The target is Coil containing protein: MAIKTLNKYRDSKGEEHLIAEMKTAKLTKAYQSNFAKLKTVKRAIKVKGYANPVQERRVKELDLVVKSLKAELVIRNPFDLDGILNHGI

The starting design is an 89-residue minibinder: SEKEKEALKNKLKKLVKAYIKARKAGDKAEIERVMAQLDQAMDEAFDYLDENGLLDEGAEIEPELQSILTIVFKIMINYDSDDFAFFSN

Computed backbone of the complex, before any changes:
Amino acid sequence: MAIKTLNKYRDSKGEEHLIAEMKTAKLTKAYQSNFAKLKTVKRAIKVKGYANPVQERRVKELDLVVKSLKAELVIRNPFDLDGILNHGI
Amino acid sequence: SEKEKEALKNKLKKLVKAYIKARKAGDKAEIERVMAQLDQAMDEAFDYLDENGLLDEGAEIEPELQSILTIVFKIMINYDSDDFAFFSN
């Protein structure tokens, strides 16, 4: 079975981008935004106790988007812990 | 509210500092404790963003909060990489 990831991302303005070609700053904001949206929808479902069909579709779509954006971020700059550890905040 | 935002920023900053200290010490138990607290604090952050209409990637988040969130996301991505079971047999 093929592992499904997206090669395109549609931003909040409706513009399509090839994930591999997105600038890292935009890719990072897109990841953060969609991650936050996914967690927020999942928590709303948990509070309500069930997901309606719209929420089910939204969770599946967001999960795929988040995983696809994360995968590209990991490839490019998986981790800059040395900077964080050496300089702090 | 501004009080809620400032409290959130301060909580996240303290947790990032605790994470840095725990990582430098190699204290796995403390790393796990801090990461659980970061996960909870990020839920609070996402609630704040959602309540204020700031979840979209084009939203203008106050710069200090945006910087802190980006650092926390980097920490979370790093933690997931260190915890991937398929690499630790």

The site is largely helical. It includes target Y31, Q32, F35 and A36, the basic K39 and R43, strand residues Y9 and D11, and a mostly hydrophobic stretch from P78 to I89. All structures and outcomes here are computed predictions, and none has been measured.

Trial 1. How does the starting design respond to V to Y at position 16, L to N at 55, E to V at 57 and I to F at 71?

Result: Predicted affinity is far lower. In the starting design, binder V16 and I71 rest against target I89 and I84, while binder L55 and E57 tie a loop to target S33, Y9 and K26. The variant cannot be placed reliably, so no single substitution can be blamed.

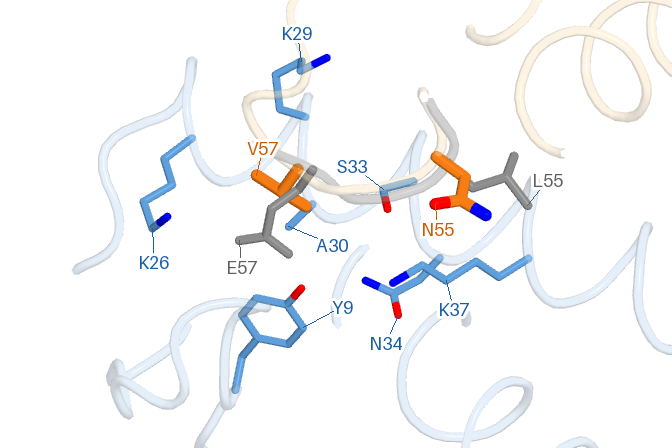
E to V at 57 and L to N at 55, overlaid on the earlier pose, with old side chains gray, new ones orange and target residues, including Y9, K26 and S33, blue. Here and below, any dashes link polar atoms that lie close in one sampled model; a bond that most other predictions lack is treated as absent in the text.

Trial 2. What follows from R to K at position 23 with F to Y at 46?

Result: By the model, binding is far less likely. Binder R23 originally touches target L85, and binder F46 lies against target F35, A36 and K39. An added hydroxyl may suit that mostly nonpolar patch poorly, but with paired substitutions and no dependable pose, this is conjecture.

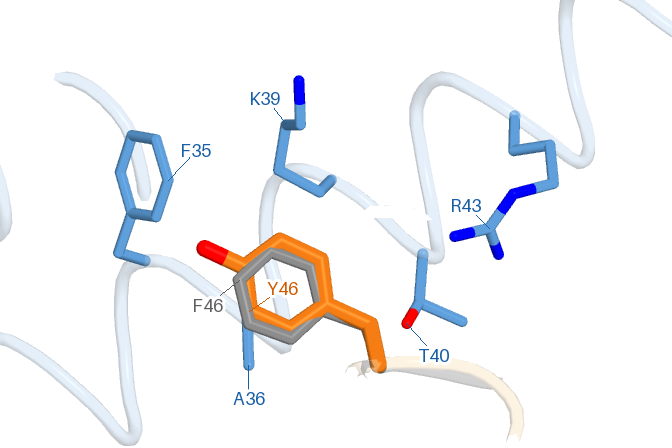
F to Y at 46, beside target F35, A36 and K39.

Trial 3. What does T to N at position 70 do?

Result: Predicted affinity is higher, and this becomes the running best. Both side chains hydrogen-bond from the binder's third helix to target Q32. The amide may offer better geometry, and binder E57 also gains contact with target K29.

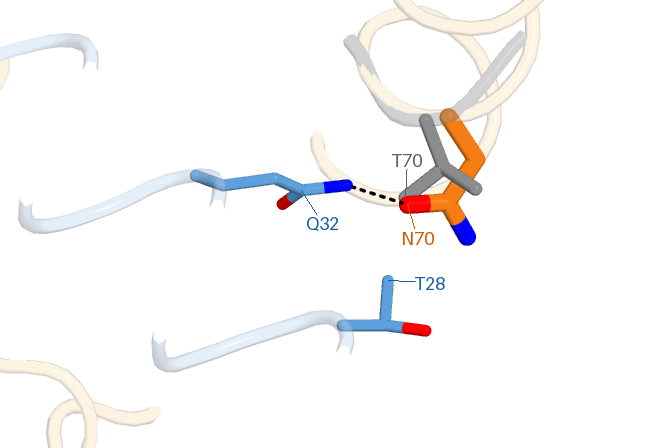
T to N at 70, near target T28 and Q32.

Trial 4. With binder N70 carried forward, how does F to L at position 46 fare?

Result: The predicted effect is negative. Leucine, in the second helix, still meets target F35, A36 and K39, but probably fills the space less well than a ring. Binder D43 also loses its salt bridge to target R43.

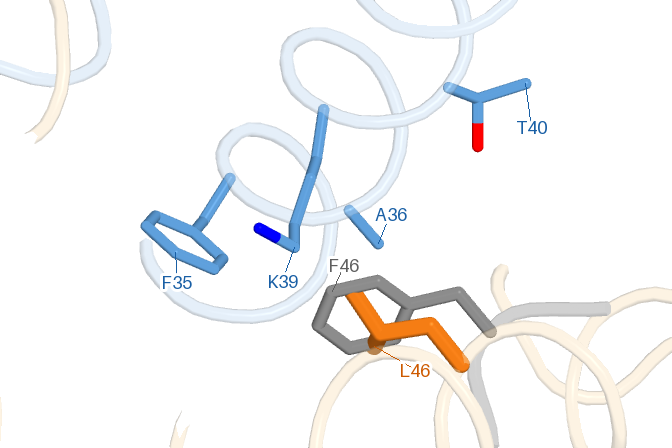
F to L at 46, facing target F35, A36 and K39.

Trial 5. What comes of E to M at position 57?

Result: The model makes binding less likely. Methionine keeps the loop's packing against target Y9, D11, K29 and A30, but gives up the hydrogen bond to Y9 and the salt bridge to K26. Packing alone seems a poor replacement for the carboxylate.

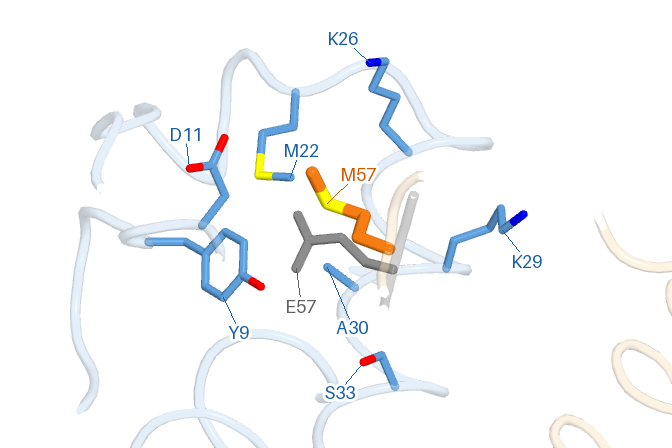
E to M at 57, among target Y9, D11 and K26.

Trial 6. How does I to Y at position 77 compare with the running best?

Result: Predicted affinity is lower. Isoleucine, in the third helix, contacts target Y31, K70 and F79. Tyrosine keeps target K70 and reaches V74 and the N77 backbone, which apparently does not repay leaving the aromatic residues.

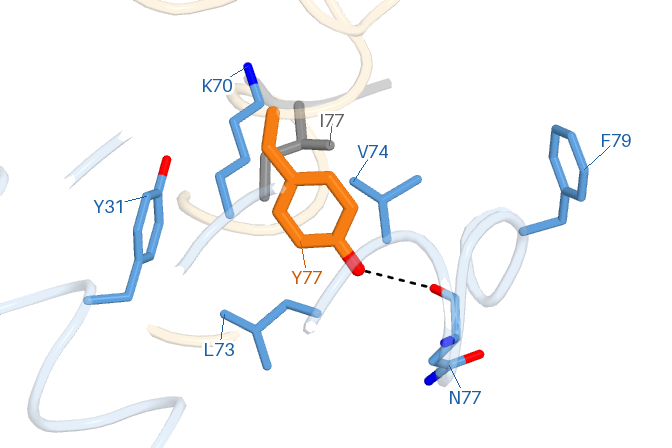
I to Y at 77, with target Y31, K70, V74 and F79.

Trial 7. What happens with R to D at position 23, A to K at 36, F to T at 73 and K to F at 74?

Result: The predicted effect is positive, and all four enter the running best. Binder T73 keeps target Y31, lets go of F35 and hydrogen-bonds to Q32. Binder F74 nestles among target T28, L73, P78 and F79, whereas lysine meets F79 and I84. Binder position 23 loses target L85, and position 36 has no lasting contact either way. A ring in a hydrophobic patch and a new hydrogen bond are plausible gains, though neither is tested alone.

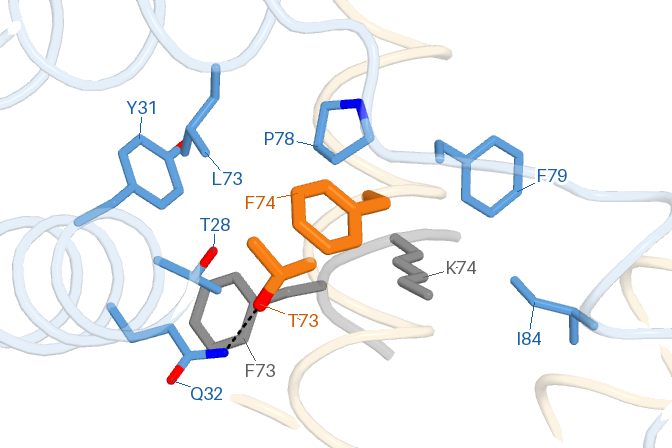
K to F at 74 and F to T at 73, near target Y31, Q32, L73 and F79.

Trial 8. On this new background, what is the effect of L to S at position 55, D to Q at 56, E to L at 57 and I to V at 75?

Result: Binding is far less likely by the model, which finds no trustworthy placement. In the running best, binder residues 55 to 57 engage target Y9, S12 and S33, while binder I75 has no stable partner. Disruption of the loop is a reasonable suspicion.

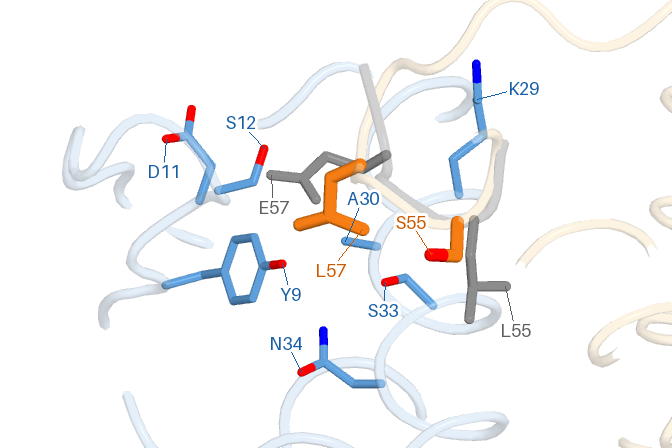
E to L at 57 and L to S at 55, overlaid on the earlier pose near target Y9, S12 and S33.

Trial 9. Does A to K at position 29 change the prediction?

Result: Predicted affinity is about the same, and the running best stands. Neither side chain at this second-helix position stays in touch with the target, which probably explains the indifference.

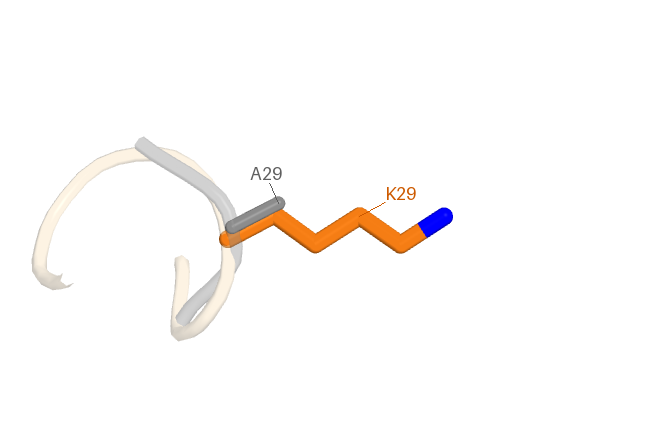
A to K at binder position 29, with no target residue close enough to draw.

Trial 10. What about F to K at position 84?

Result: The predicted effect is roughly neutral, and the substitution is not kept. This binder loop position makes no consistent target contact as either a ring or a charge.

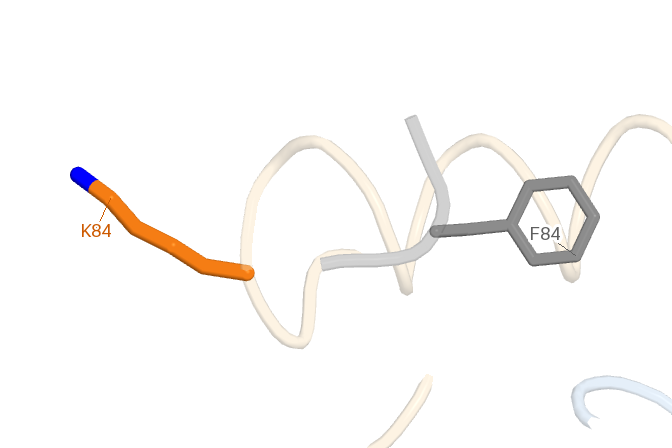
F to K at 84, with the old binder overlaid on the new pose and no target residue close enough to draw.

Trial 11. How do F to Y at position 46, E to S at 57, I to L at 68 and N to D at 70 fare together?

Result: Predicted affinity is lower. Binder Y46 trades target K39 for Q32, and binder S57 retains only target K29, losing the hydrogen bonds to Y9 and S12. Binder D70 still bonds to target Q32, and binder L68 grazes target I89. The loosened loop may contribute, but the causes cannot be separated.

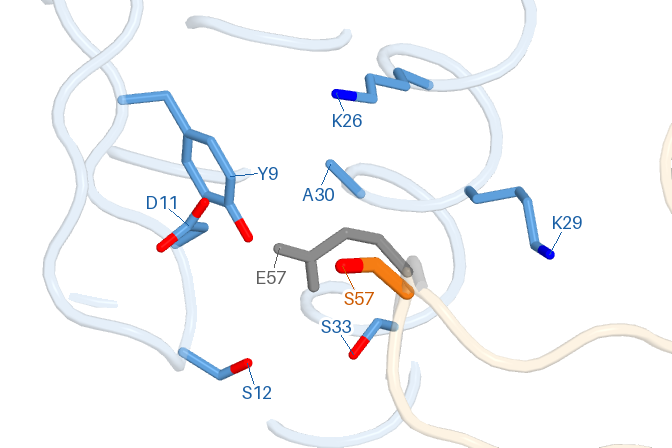
E to S at 57, near target Y9, S12 and K29.

Trial 12. What results from E to A at position 57, Q to E at 66, I to W at 77 and F to L at 84?

Result: The predicted effect is strongly negative, and the binder's position becomes uncertain. Alanine cannot reproduce binder E57's side-chain hydrogen bonds. Binder Q66's bond to target Q32 and binder I77's fit against target Y31 and K70 may also suffer, while binder F84 has no regular contact to lose.

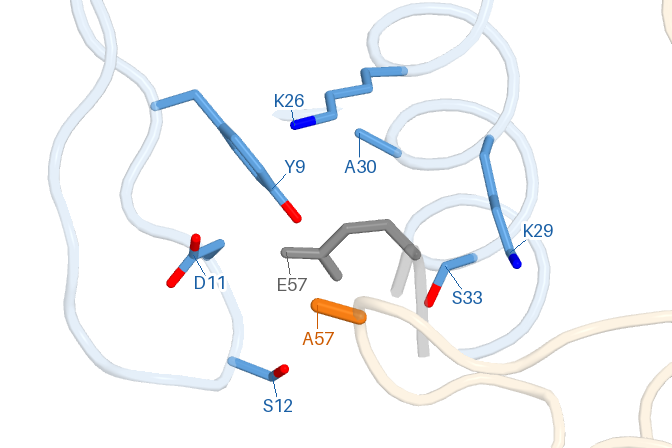
E to A at 57, with target Y9, D11 and S12.

Trial 13. What does L to K at position 55 do on its own?

Result: The design is less likely to bind, by the model. Leucine sits against target S33 and A36, with its backbone hydrogen-bonded to S33. Lysine only brushes target S33 and K37, and the binder shifts, suggesting that leucine helps seat the loop.

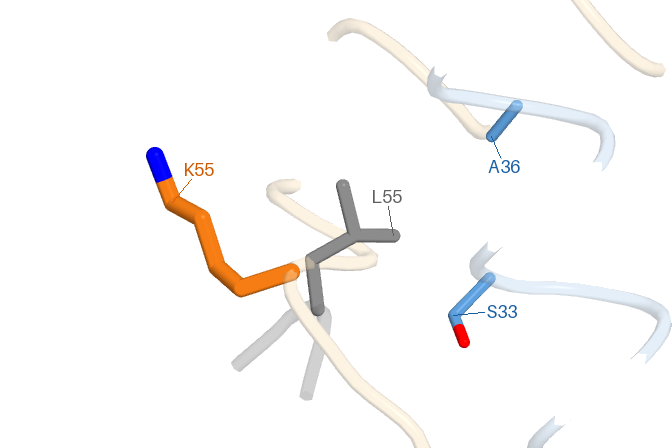
L to K at 55, beside target S33 and A36.

Trial 14. How does F to L at position 46 fare in the current running best?

Result: Again, predicted affinity is lower. Leucine keeps target F35 and A36 but loses K39, and the salt bridge from binder D43 to target R43 disappears once more. The ring may help position its helix.

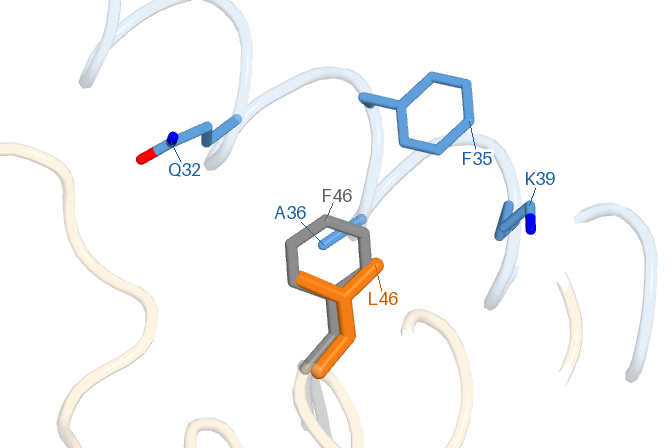
F to L at 46, near target Q32, F35, A36 and K39.

Trial 15. What if F to L at position 46 comes with E to D at 57?

Result: The pair has a negative predicted effect. Binder D57 hydrogen-bonds to target Y9 and S12 but leaves K29, while binder L46 again misses target K39. Since leucine is unfavorable alone, aspartate's own effect is unknown.

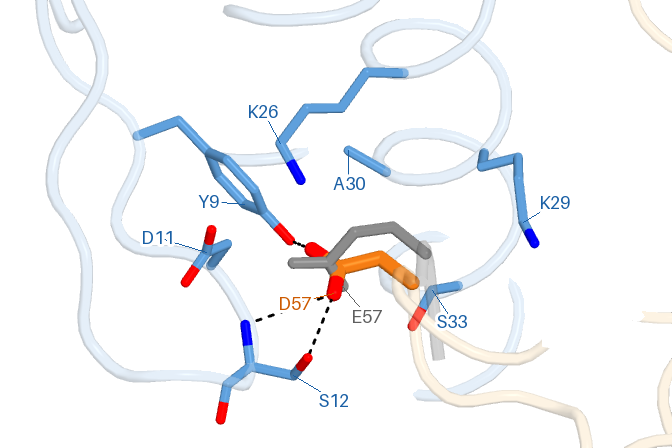
E to D at 57, among target Y9, D11 and S12.

Trial 16. What follows from I to L at position 68 with N to R at 78?

Result: Predicted affinity is higher, and both substitutions join the running best. Neither replaced residue holds a persistent contact in the preceding best. Binder R78 now lies along target L81 and forms a salt bridge with D82, while binder L68 skims target I89. Arginine's reach and charge offer a plausible explanation, but its contribution is not isolated.

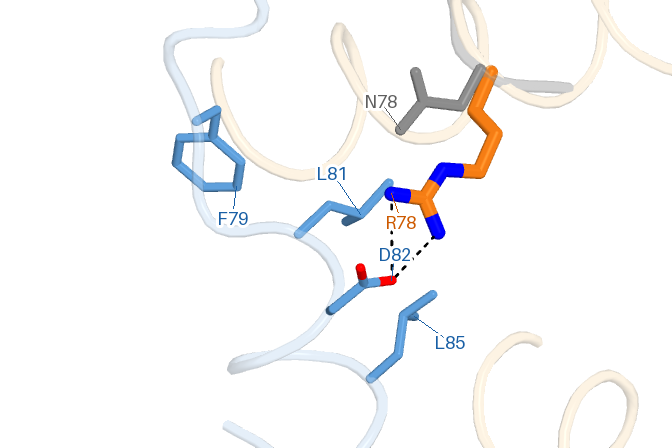
N to R at 78, next to target L81 and D82.

The overall best combines the substitutions of trials 3, 7 and 16, with far higher predicted affinity than the start: SEKEKEALKNKLKKLVKAYIKADKAGDKAEIERVMKQLDQAMDEAFDYLDENGLLDEGAEIEPELQSLLNIVTFIMIRYDSDDFAFFSN

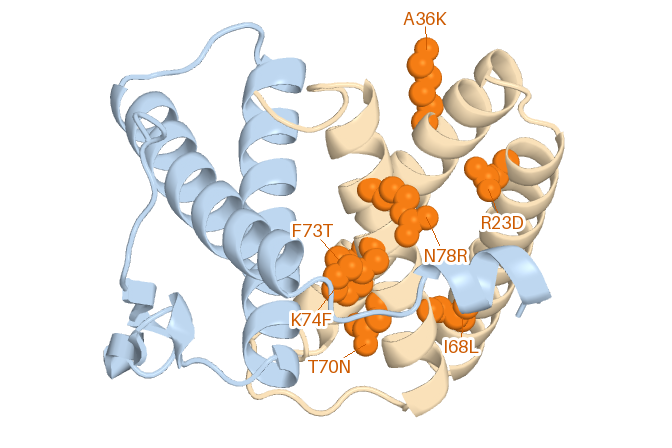
The final complex, with the target pale blue, the binder pale orange and side chains that differ from the start as orange spheres.

Against this target, the predictions favor phenylalanine at binder position 46, over target F35 and A36, and a loop with leucine at 55 and glutamate at 57. Binder acids at 39, 43 and 47 complement target K39 and R43, though they are never varied.

Along the third helix, the predictions favor asparagine at 70 for target Q32 and isoleucine at 77 for target Y31. With support only from combined substitutions, they also favor a small polar side chain at 73, an aromatic one at 74 for target L73, P78 and F79, and arginine at 78 for target D82.

They argue against shrinking binder F46 to leucine, placing lysine at 55, removing the carboxylate at 57 or putting a bulky aromatic at 77. Adding lysine away from the interface makes little predicted difference.